The target is an allophanate hydrolase from Candidatus Rhodobacter lobularis, possibly just one domain of the enzyme. Its binding site combines exposed strands with the face of a neighbouring helix.

Target sequence: MRQDACAPDYTFHALTVGQVPRPGMLRTTQGAGGAITVELWDMPVTGFGGFMKTIPAPLGIGTITLADGTAVQGFVCEAIACEGAKDITHIADWRKYLAETT

The starting design is a 78-residue minibinder: SLRRRVERILEEIERAMRVRIAIPGDDEARRAVRRAIARSYREILRGYSEEERRAVRRAIVRRYKRLGIEFTEEDLED

In silico complex, binder last:
């Protein structure tokens, strides 16, 4: 796995999914978001269907634009989940957010 | 030979179409991706002999270790 950043096109929220804190990425106006830190993982395409079945609402998979302009698949969230959730776009990094809240 | 057969299997796996997934670093996403990768390899390997599966599993573990991803051979067993 390799660490990278998204284009600055995403909001980032601390959600609760089944009593577990999880990050929510949501595309916003181009350039108006944060360059969210992500990890890039490769899997065989035959594993993607089974992977999709394990993802709980309000999370999903969408197309993520990386800082270099390339597109990959990645975790996003439904917009409704961001209502009332803490906006952590200015932190832009889940592990950094967790470290700050412990 | 077993060695040549294993090399051929690894070459086929390397040529397989892959999906690149961006995750935001949370433990649940990491676990989900790891499980999906492991399941995919277990399914790919079902068509081979036990001897071939064992050798290929060891090679897969080494590959992901170089990428900073720890699997065990048990993760890749049925």
């Amino acid at each position: 796995m390799r660490q990278d950043a998204c284009a600055p096109d995403y909001t980032f929220h601390a959600l609760t999914v089944g009593q577990v804190p999880r990050p929510g990425m949501l595309r916003t106006t181009q350039g108006a978001g944060g360059a969210i830190t992500v990890e890039l993982w490769d899997m065989p395409v035959t594993g993607f269907g089974g992977f999709m079945k394990t993802i709980p609402a309000p999370l999903g998979i969408g197309t993520i634009t990386l800082a270099d302009g390339t597109a990959v698949q990645g975790f996003v969230c439904e917009a409704i989940a961001c209502e009332g959730a803490k906006d952590i776009t200015h932190i832009a990094d889940w592990r950094k957010y967790l470290a700050e809240t412990t | 030979s077993l060695r040549r057969r294993v090399e051929r299997i690894l070459e086929e796996i390397e040529r397989a179409m892959r999906v690149r997934i961006a995750i935001p670093g949370d433990d649940e996403a990491r676990r989900a991706v790891r499980r999906a990768i492991a399941r995919s390899y277990r399914e790919i390997l079902r068509g081979y002999s036990e001897e071939e599966r064992r050798a290929v599993r060891r090679a897969i573990v080494r590959r992901y270790k170089r990428l900073g991803i720890e699997f065990t051979e048990e993760d890749l067993e049925d």

Binder residues 18 to 23 form a strand that makes backbone hydrogen bonds with target E39, W41, M43, Q73 and F75. A loop then passes target R22 and R95, and the binder's second helix lies over target W41, P44 and F51. All structures and outcomes here are computed, not measured, and real binding may differ. Every replacement is in the binder, and each mutant is built on, and compared with, the best design so far.

What happens with R20→H/Y64→F? The mutant ranks about the same and is set aside. On the binder strand, H20 keeps the backbone bond to target Q73 but gives up arginine's salt bridge with target D42. In the third helix, F64 lacks the hydroxyl that bonded to that aspartate's backbone. Neither polar link appears essential.

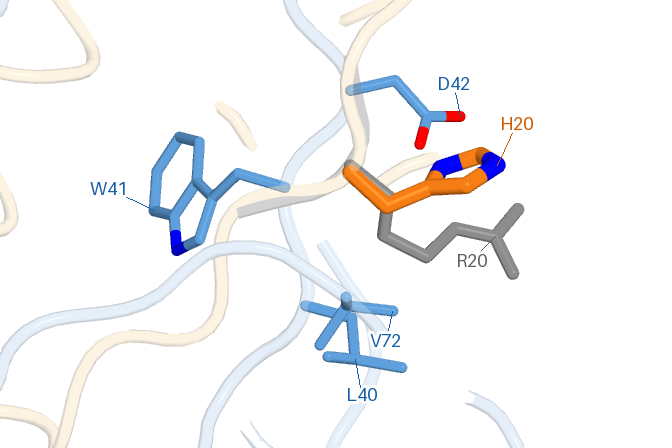
R20→H beside target L40, D42 and V72, with the old side chain gray, the new one orange and target residues blue. Throughout, dashed lines are the polar contacts of just the one model drawn; only those that persist from model to model count as bonds in the text.

How does S40→P/L67→S fare? Predicted binding is essentially unchanged, and neither replacement is kept. Proline usually strains a helix, yet binder P40 rests against target P44 as serine did. Binder S67 loses a backbone bond to target M1, apparently a dispensable one.

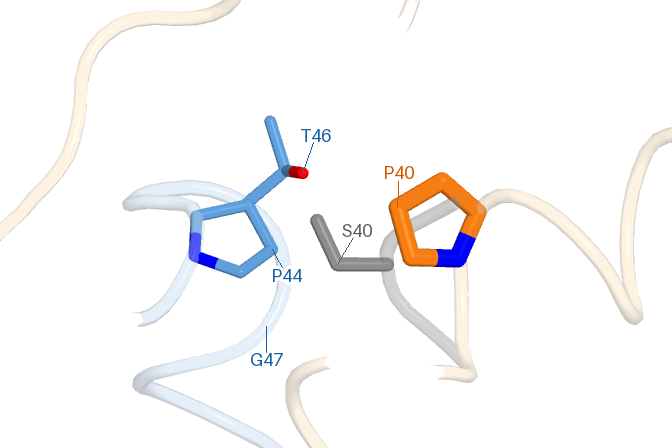
S40→P near target P44, T46 and G47.

What does A36→Y/I37→W do in the second helix? It is predicted to bind more weakly, so it is dropped. Binder Y36 reaches more of the target than alanine did, adding P44, G47 and F48, but W37 loses isoleucine's contact with target W41. Binder M17 also loses its backbone bond to target V45. Two large rings may crowd this surface and displace the start of the strand.

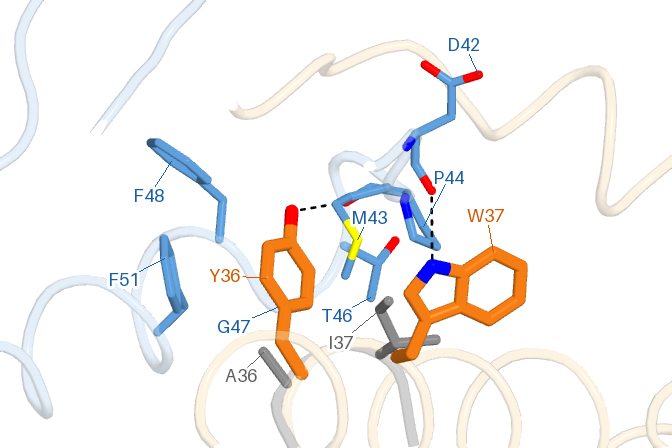
A36→Y and I37→W by target M43, P44, F48 and F51.

What is the effect of R18→Y/R34→K? The predicted effect is positive, and this becomes the best design so far. Binder R18 touched only target M43, whereas Y18 lies across D42, M43 and P44. In the helix, binder K34 lets go of target W41. A flat ring covering more of the target strand is a plausible source of the gain, although the two replacements are not separated.

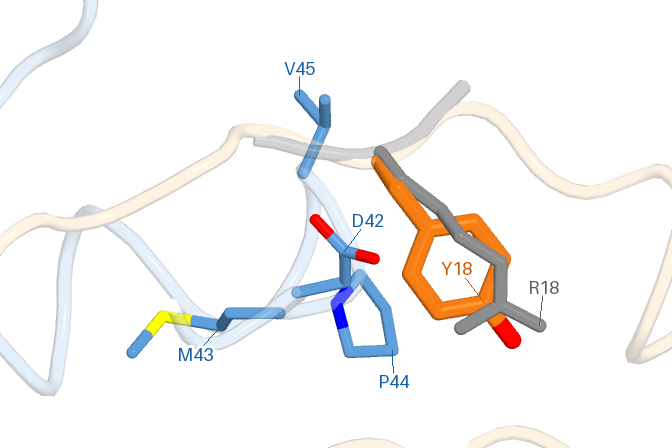
R18→Y against target D42, M43 and P44.

Does A22→R/R39→W change the ranking? Hardly, and it is not adopted. Where alanine's side chain met only target V38, the new arginine extends over L40, I64, L66 and V72 and pairs with D4. Binder W39 settles against target G47. Meanwhile binder V19 and R20 lose some packing, which may cancel the additions.

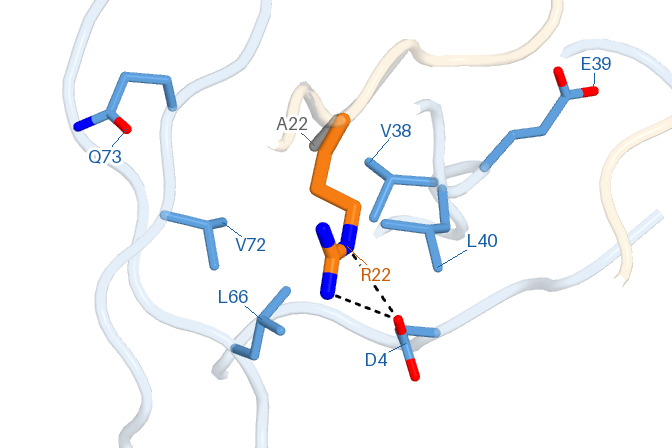
A22→R among target D4, V38, L40 and V72.

How does A32→Q/S40→G compare? It scores above the best design so far and takes its place. Binder Q32 retains alanine's contact with target F51, while its amide adds hydrogen bonds to target R22 and T54. Binder G40 trades serine's contacts with target P44 and G47 for a backbone bond to T46, which binder E43 now touches too. The longer polar reach, a closer helix approach or both could be responsible.

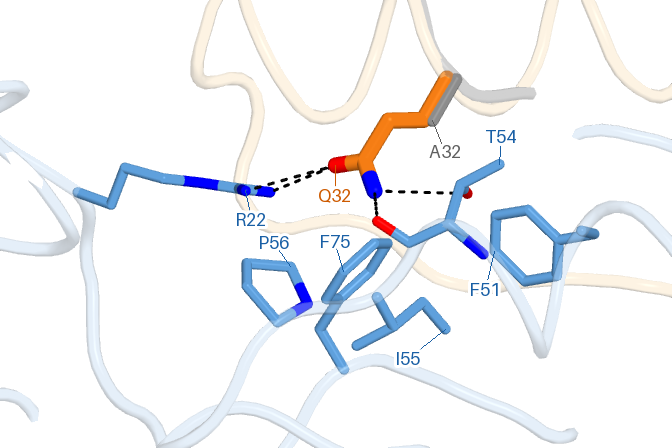
A32→Q near target R22, F51 and T54.

What follows from I21→E/I37→W? The mutant is predicted to bind far worse and is discarded. Binder E21 keeps its backbone bond to target W41 but loses isoleucine's packing with M43 and F48. Binder W37 again loses contact with target W41. Tryptophan here has now appeared in two weaker mutants, suggesting a poor fit, though the acid at 21 may contribute.

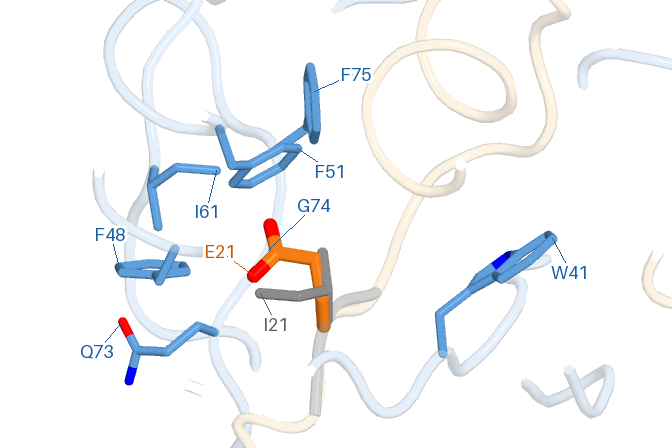
I21→E among target W41, F48, F51 and Q73.

Where does R20→M/K34→L land? It ranks level with the best design so far, which stays. Binder M20 covers target L40 and V72 as arginine did, shedding both the attraction to target D42 and a likely repulsion from target R2. Those changes may offset each other. Binder L34 touches target W41, as K34 does in the current model.

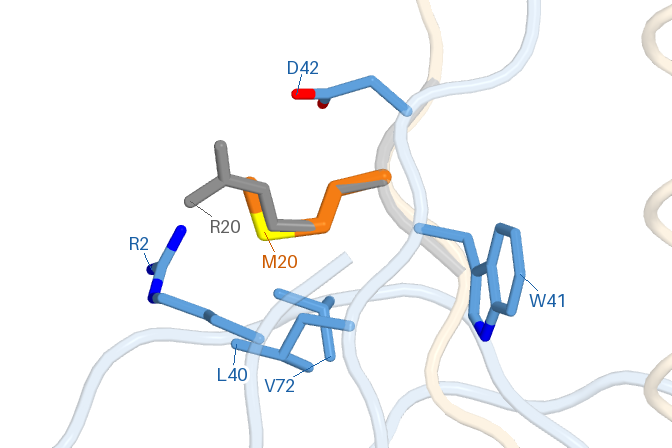
R20→M beside target R2, L40, D42 and V72.

What comes of I23→V/Y64→V? The predicted effect is neutral, and the pair is not retained. Shorter V23 loses side-chain contact with target E39 but preserves the backbone bond and still meets target W41 and F75, which seems sufficient. Binder Y64 only grazed target D42, so V64 has little to lose.

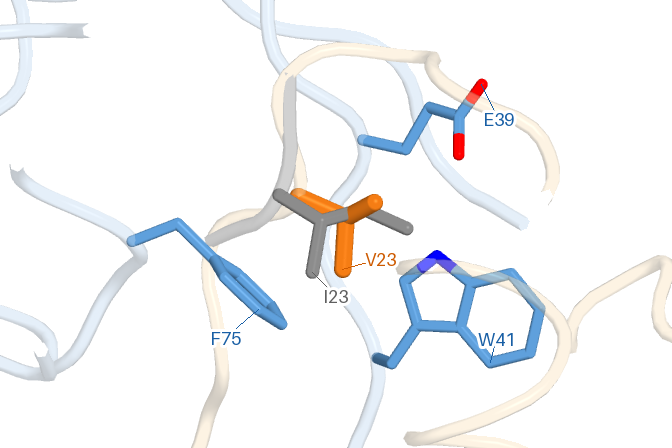
I23→V beside target E39, W41 and F75.

How does the strand respond to Y18→G/A22→G? The mutant ranks lower and is rejected. Binder G18 gives up nearly all of tyrosine's coverage of target D42 to P44, and G22 keeps its backbone bonds but no longer packs against target V38. Binder M17 also detaches from target V45. Lost packing and glycine's flexibility probably both loosen the strand.

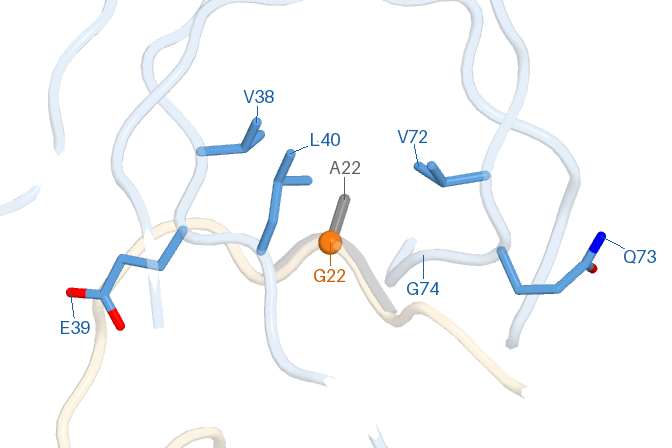
A22→G near target V38, Q73 and G74.

What about Y18→H/G25→R? This mutant is predicted to bind worse and is not kept. Binder H18 touches the same target residues as tyrosine, with a smaller ring. In the loop, R25 adds salt bridges to target E39 and D93 but brings a positive charge close to target R95. Repulsion, a loop that prefers glycine or poorer coverage at 18 might outweigh the new pairs.

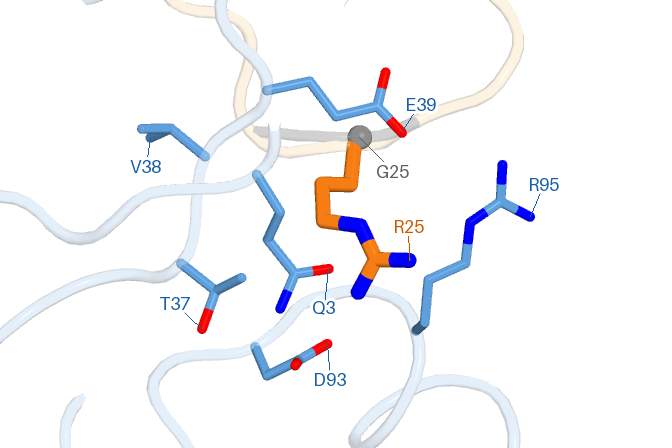
G25→R near target E39, D93 and R95.

What does R35→E/A59→E bring? It is predicted to bind more tightly and becomes the best design so far. Neither helical position touches the target steadily, before or after, and the only addition is binder R30 packing against target W41. The contacts do not really explain the gain. Reducing the positive charge of this arginine-rich binder is one possibility.

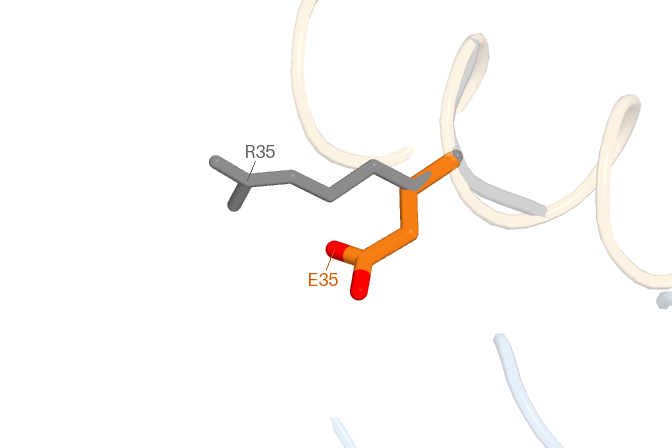
R35→E, with no target residue close enough to be drawn.

Does D27→Q/R39→S make a difference? It scores about the same and is left behind. Neutral Q27 loses aspartate's salt bridge with target R95, and binder G25 loses its bond to the same residue. Short S39 no longer reaches target G50. These peripheral contacts seem to add little.

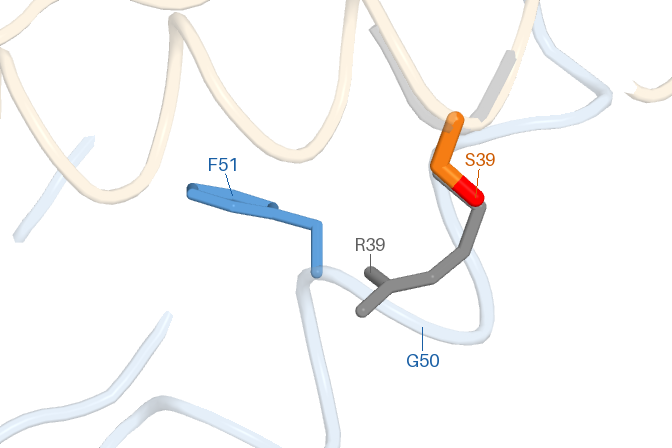
R39→S near target G50 and F51.

How does E28→Y/R30→T rank? There is no clear change, so the best design so far stands. Binder Y28 keeps glutamate's contact with target R22 and adds target V20. Binder T30 still touches target W41, but has neither arginine's salt bridge with target E39 nor its like charge near target R95. Gains and losses may balance.

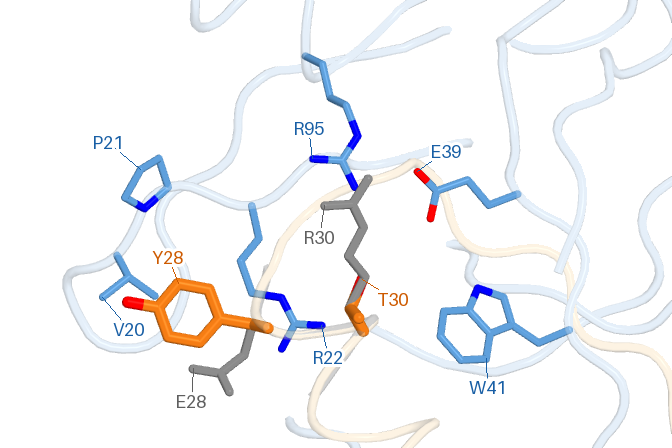
R30→T and E28→Y near target V20, R22, E39, W41 and R95.

What results from P24→N/Y41→L? Predicted binding holds steady, and the pair is not carried forward. In the loop, N24 keeps proline's contacts with target F12 and P23, exchanging packing against F75 for a hydrogen bond to the backbone of T37. Binder L41 meets target P44 as tyrosine did, so a ring seems unnecessary there.

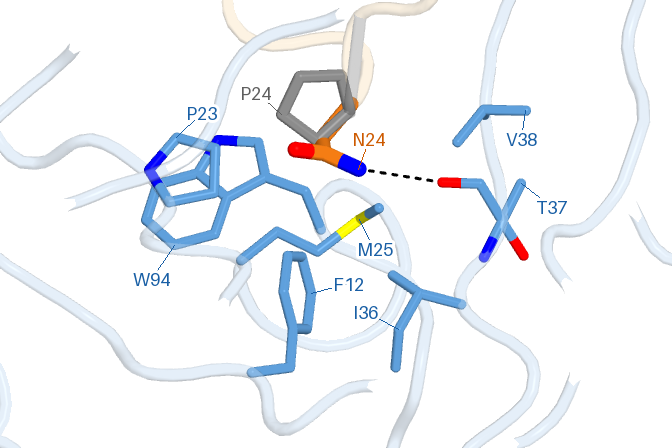
P24→N by target F12, P23 and T37.

How does A22→W/P24→I turn out? The predicted effect is negative, and the mutant is dropped. Binder W22 spreads well beyond target V38, onto D4, E39, L40, L66 and V72, while I24 swaps target F75 for M25. Binder V19 and R20 lose packing, but they did so with arginine at 22 without a penalty. The rigid indole or the branched loop residue may fit poorly, though the contacts cannot say which.

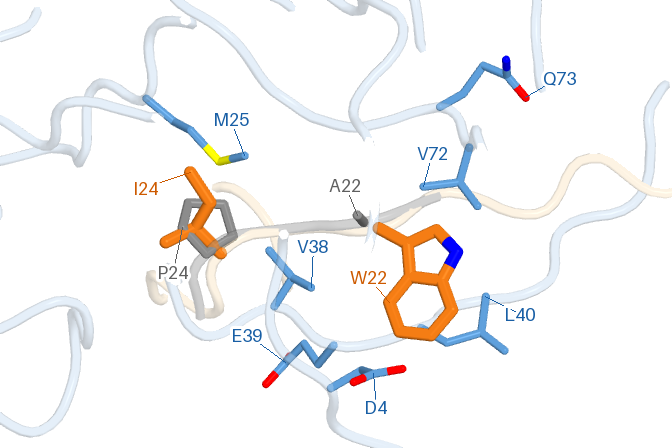
A22→W and P24→I near target M25, V38, L40 and V72.

What is the outcome of R20→W/Q32→Y? It scores below the best design so far and is discarded. Binder W20 adds contact with target W41 but loses the D42 salt bridge. Binder Y32 merely leans on target T54, without glutamine's hydrogen bonds or its contact with F51. Histidine and methionine at 20 lost the salt bridge without harm, so suspicion falls on tryptophan's bulk or on tyrosine at 32.

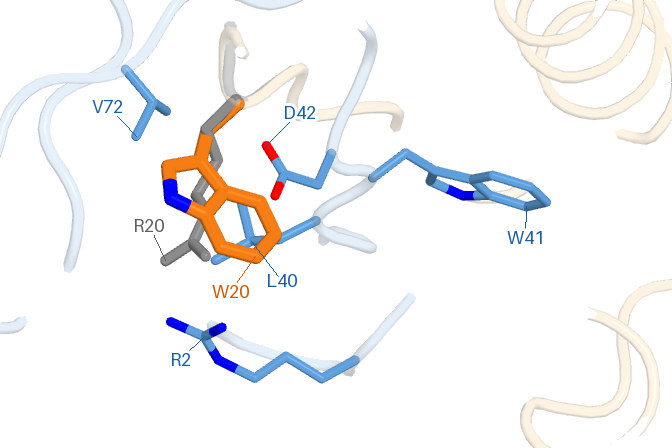
R20→W beside target L40, W41, D42 and V72.

What happens with M17→Q/I21→D? The ranking barely moves, and neither replacement is adopted. Binder Q17 holds target V45 as methionine did. D21 keeps its backbone bond to target W41 while losing isoleucine's packing with F48 and F51. Tolerance of an acid beside these rings is surprising. It suggests that charge alone does not explain the large drop with I21→E/I37→W, and adds to the doubt about W37.

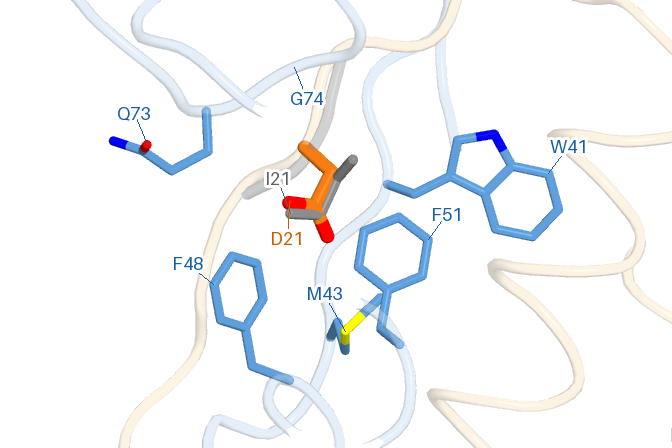
I21→D near target W41, F48 and F51.

How does V19→I/Q32→E compare? It is predicted to bind about equally well and is not kept. Binder I19 preserves valine's contacts and adds target V45. Binder E32 replaces glutamine's hydrogen bonds and F51 contact with a salt bridge to target R22. Either polar side chain may serve, provided it engages that arginine.

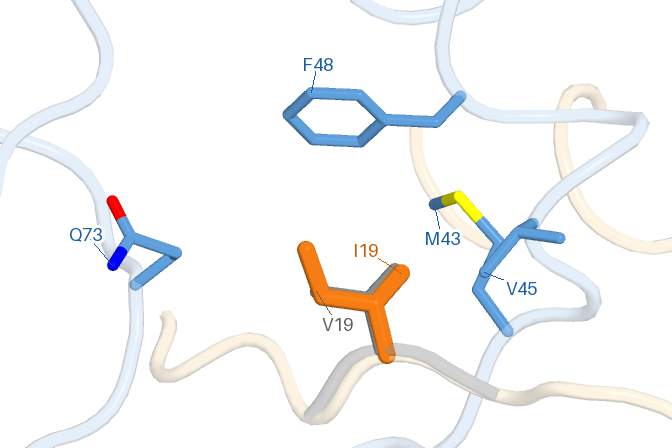
V19→I among target M43, V45, F48 and Q73.

The best design overall carries R18→Y/R34→K, A32→Q/S40→G and R35→E/A59→E, and is predicted to bind far better than the start, with a confidently modelled interface.

Final sequence: SLRRRVERILEEIERAMYVRIAIPGDDEARRQVKEAIARGYREILRGYSEEERRAVRREIVRRYKRLGIEFTEEDLED

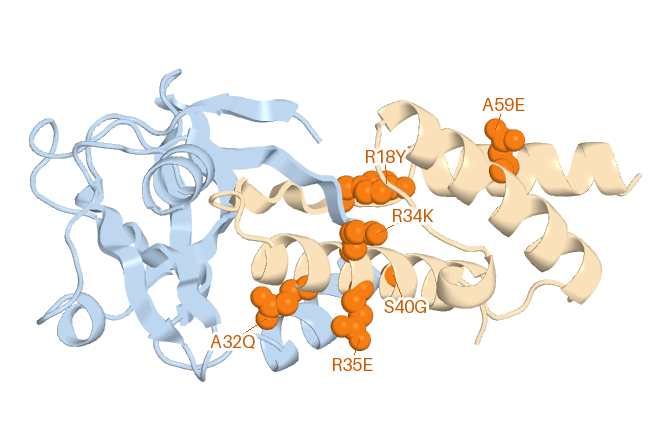
The final complex, with the target pale blue, the binder pale orange and side chains that differ from the start as orange spheres.

For this target, the predictions favor a binder strand whose backbone at 19 to 23 bonds to target E39, W41, M43, Q73 and F75. They favor tyrosine at binder 18 over target D42 to P44, and accept valine or isoleucine at 19 and 23, and alanine or flexible arginine at 22. In the helix, the favored design puts compact nonpolar residues at 33, 36 and 37 against target W41, M43 and F51, glutamine at 32 toward target R22, and glycine at 40 beside target T46. Glutamates at binder 35 and 59, away from the interface, are favored as a pair, while the salt bridges from binder 20, 27 and 30 appear optional.

The predictions disfavor mutants with tryptophan at binder 20, 22 or especially 37, tyrosine at 32 or 36, glycines at 18 and 22, or histidine at 18 with arginine at 25. Because replacements come in pairs, these preferences for single positions remain inferences. Extra contacts alone do not reliably improve predicted binding.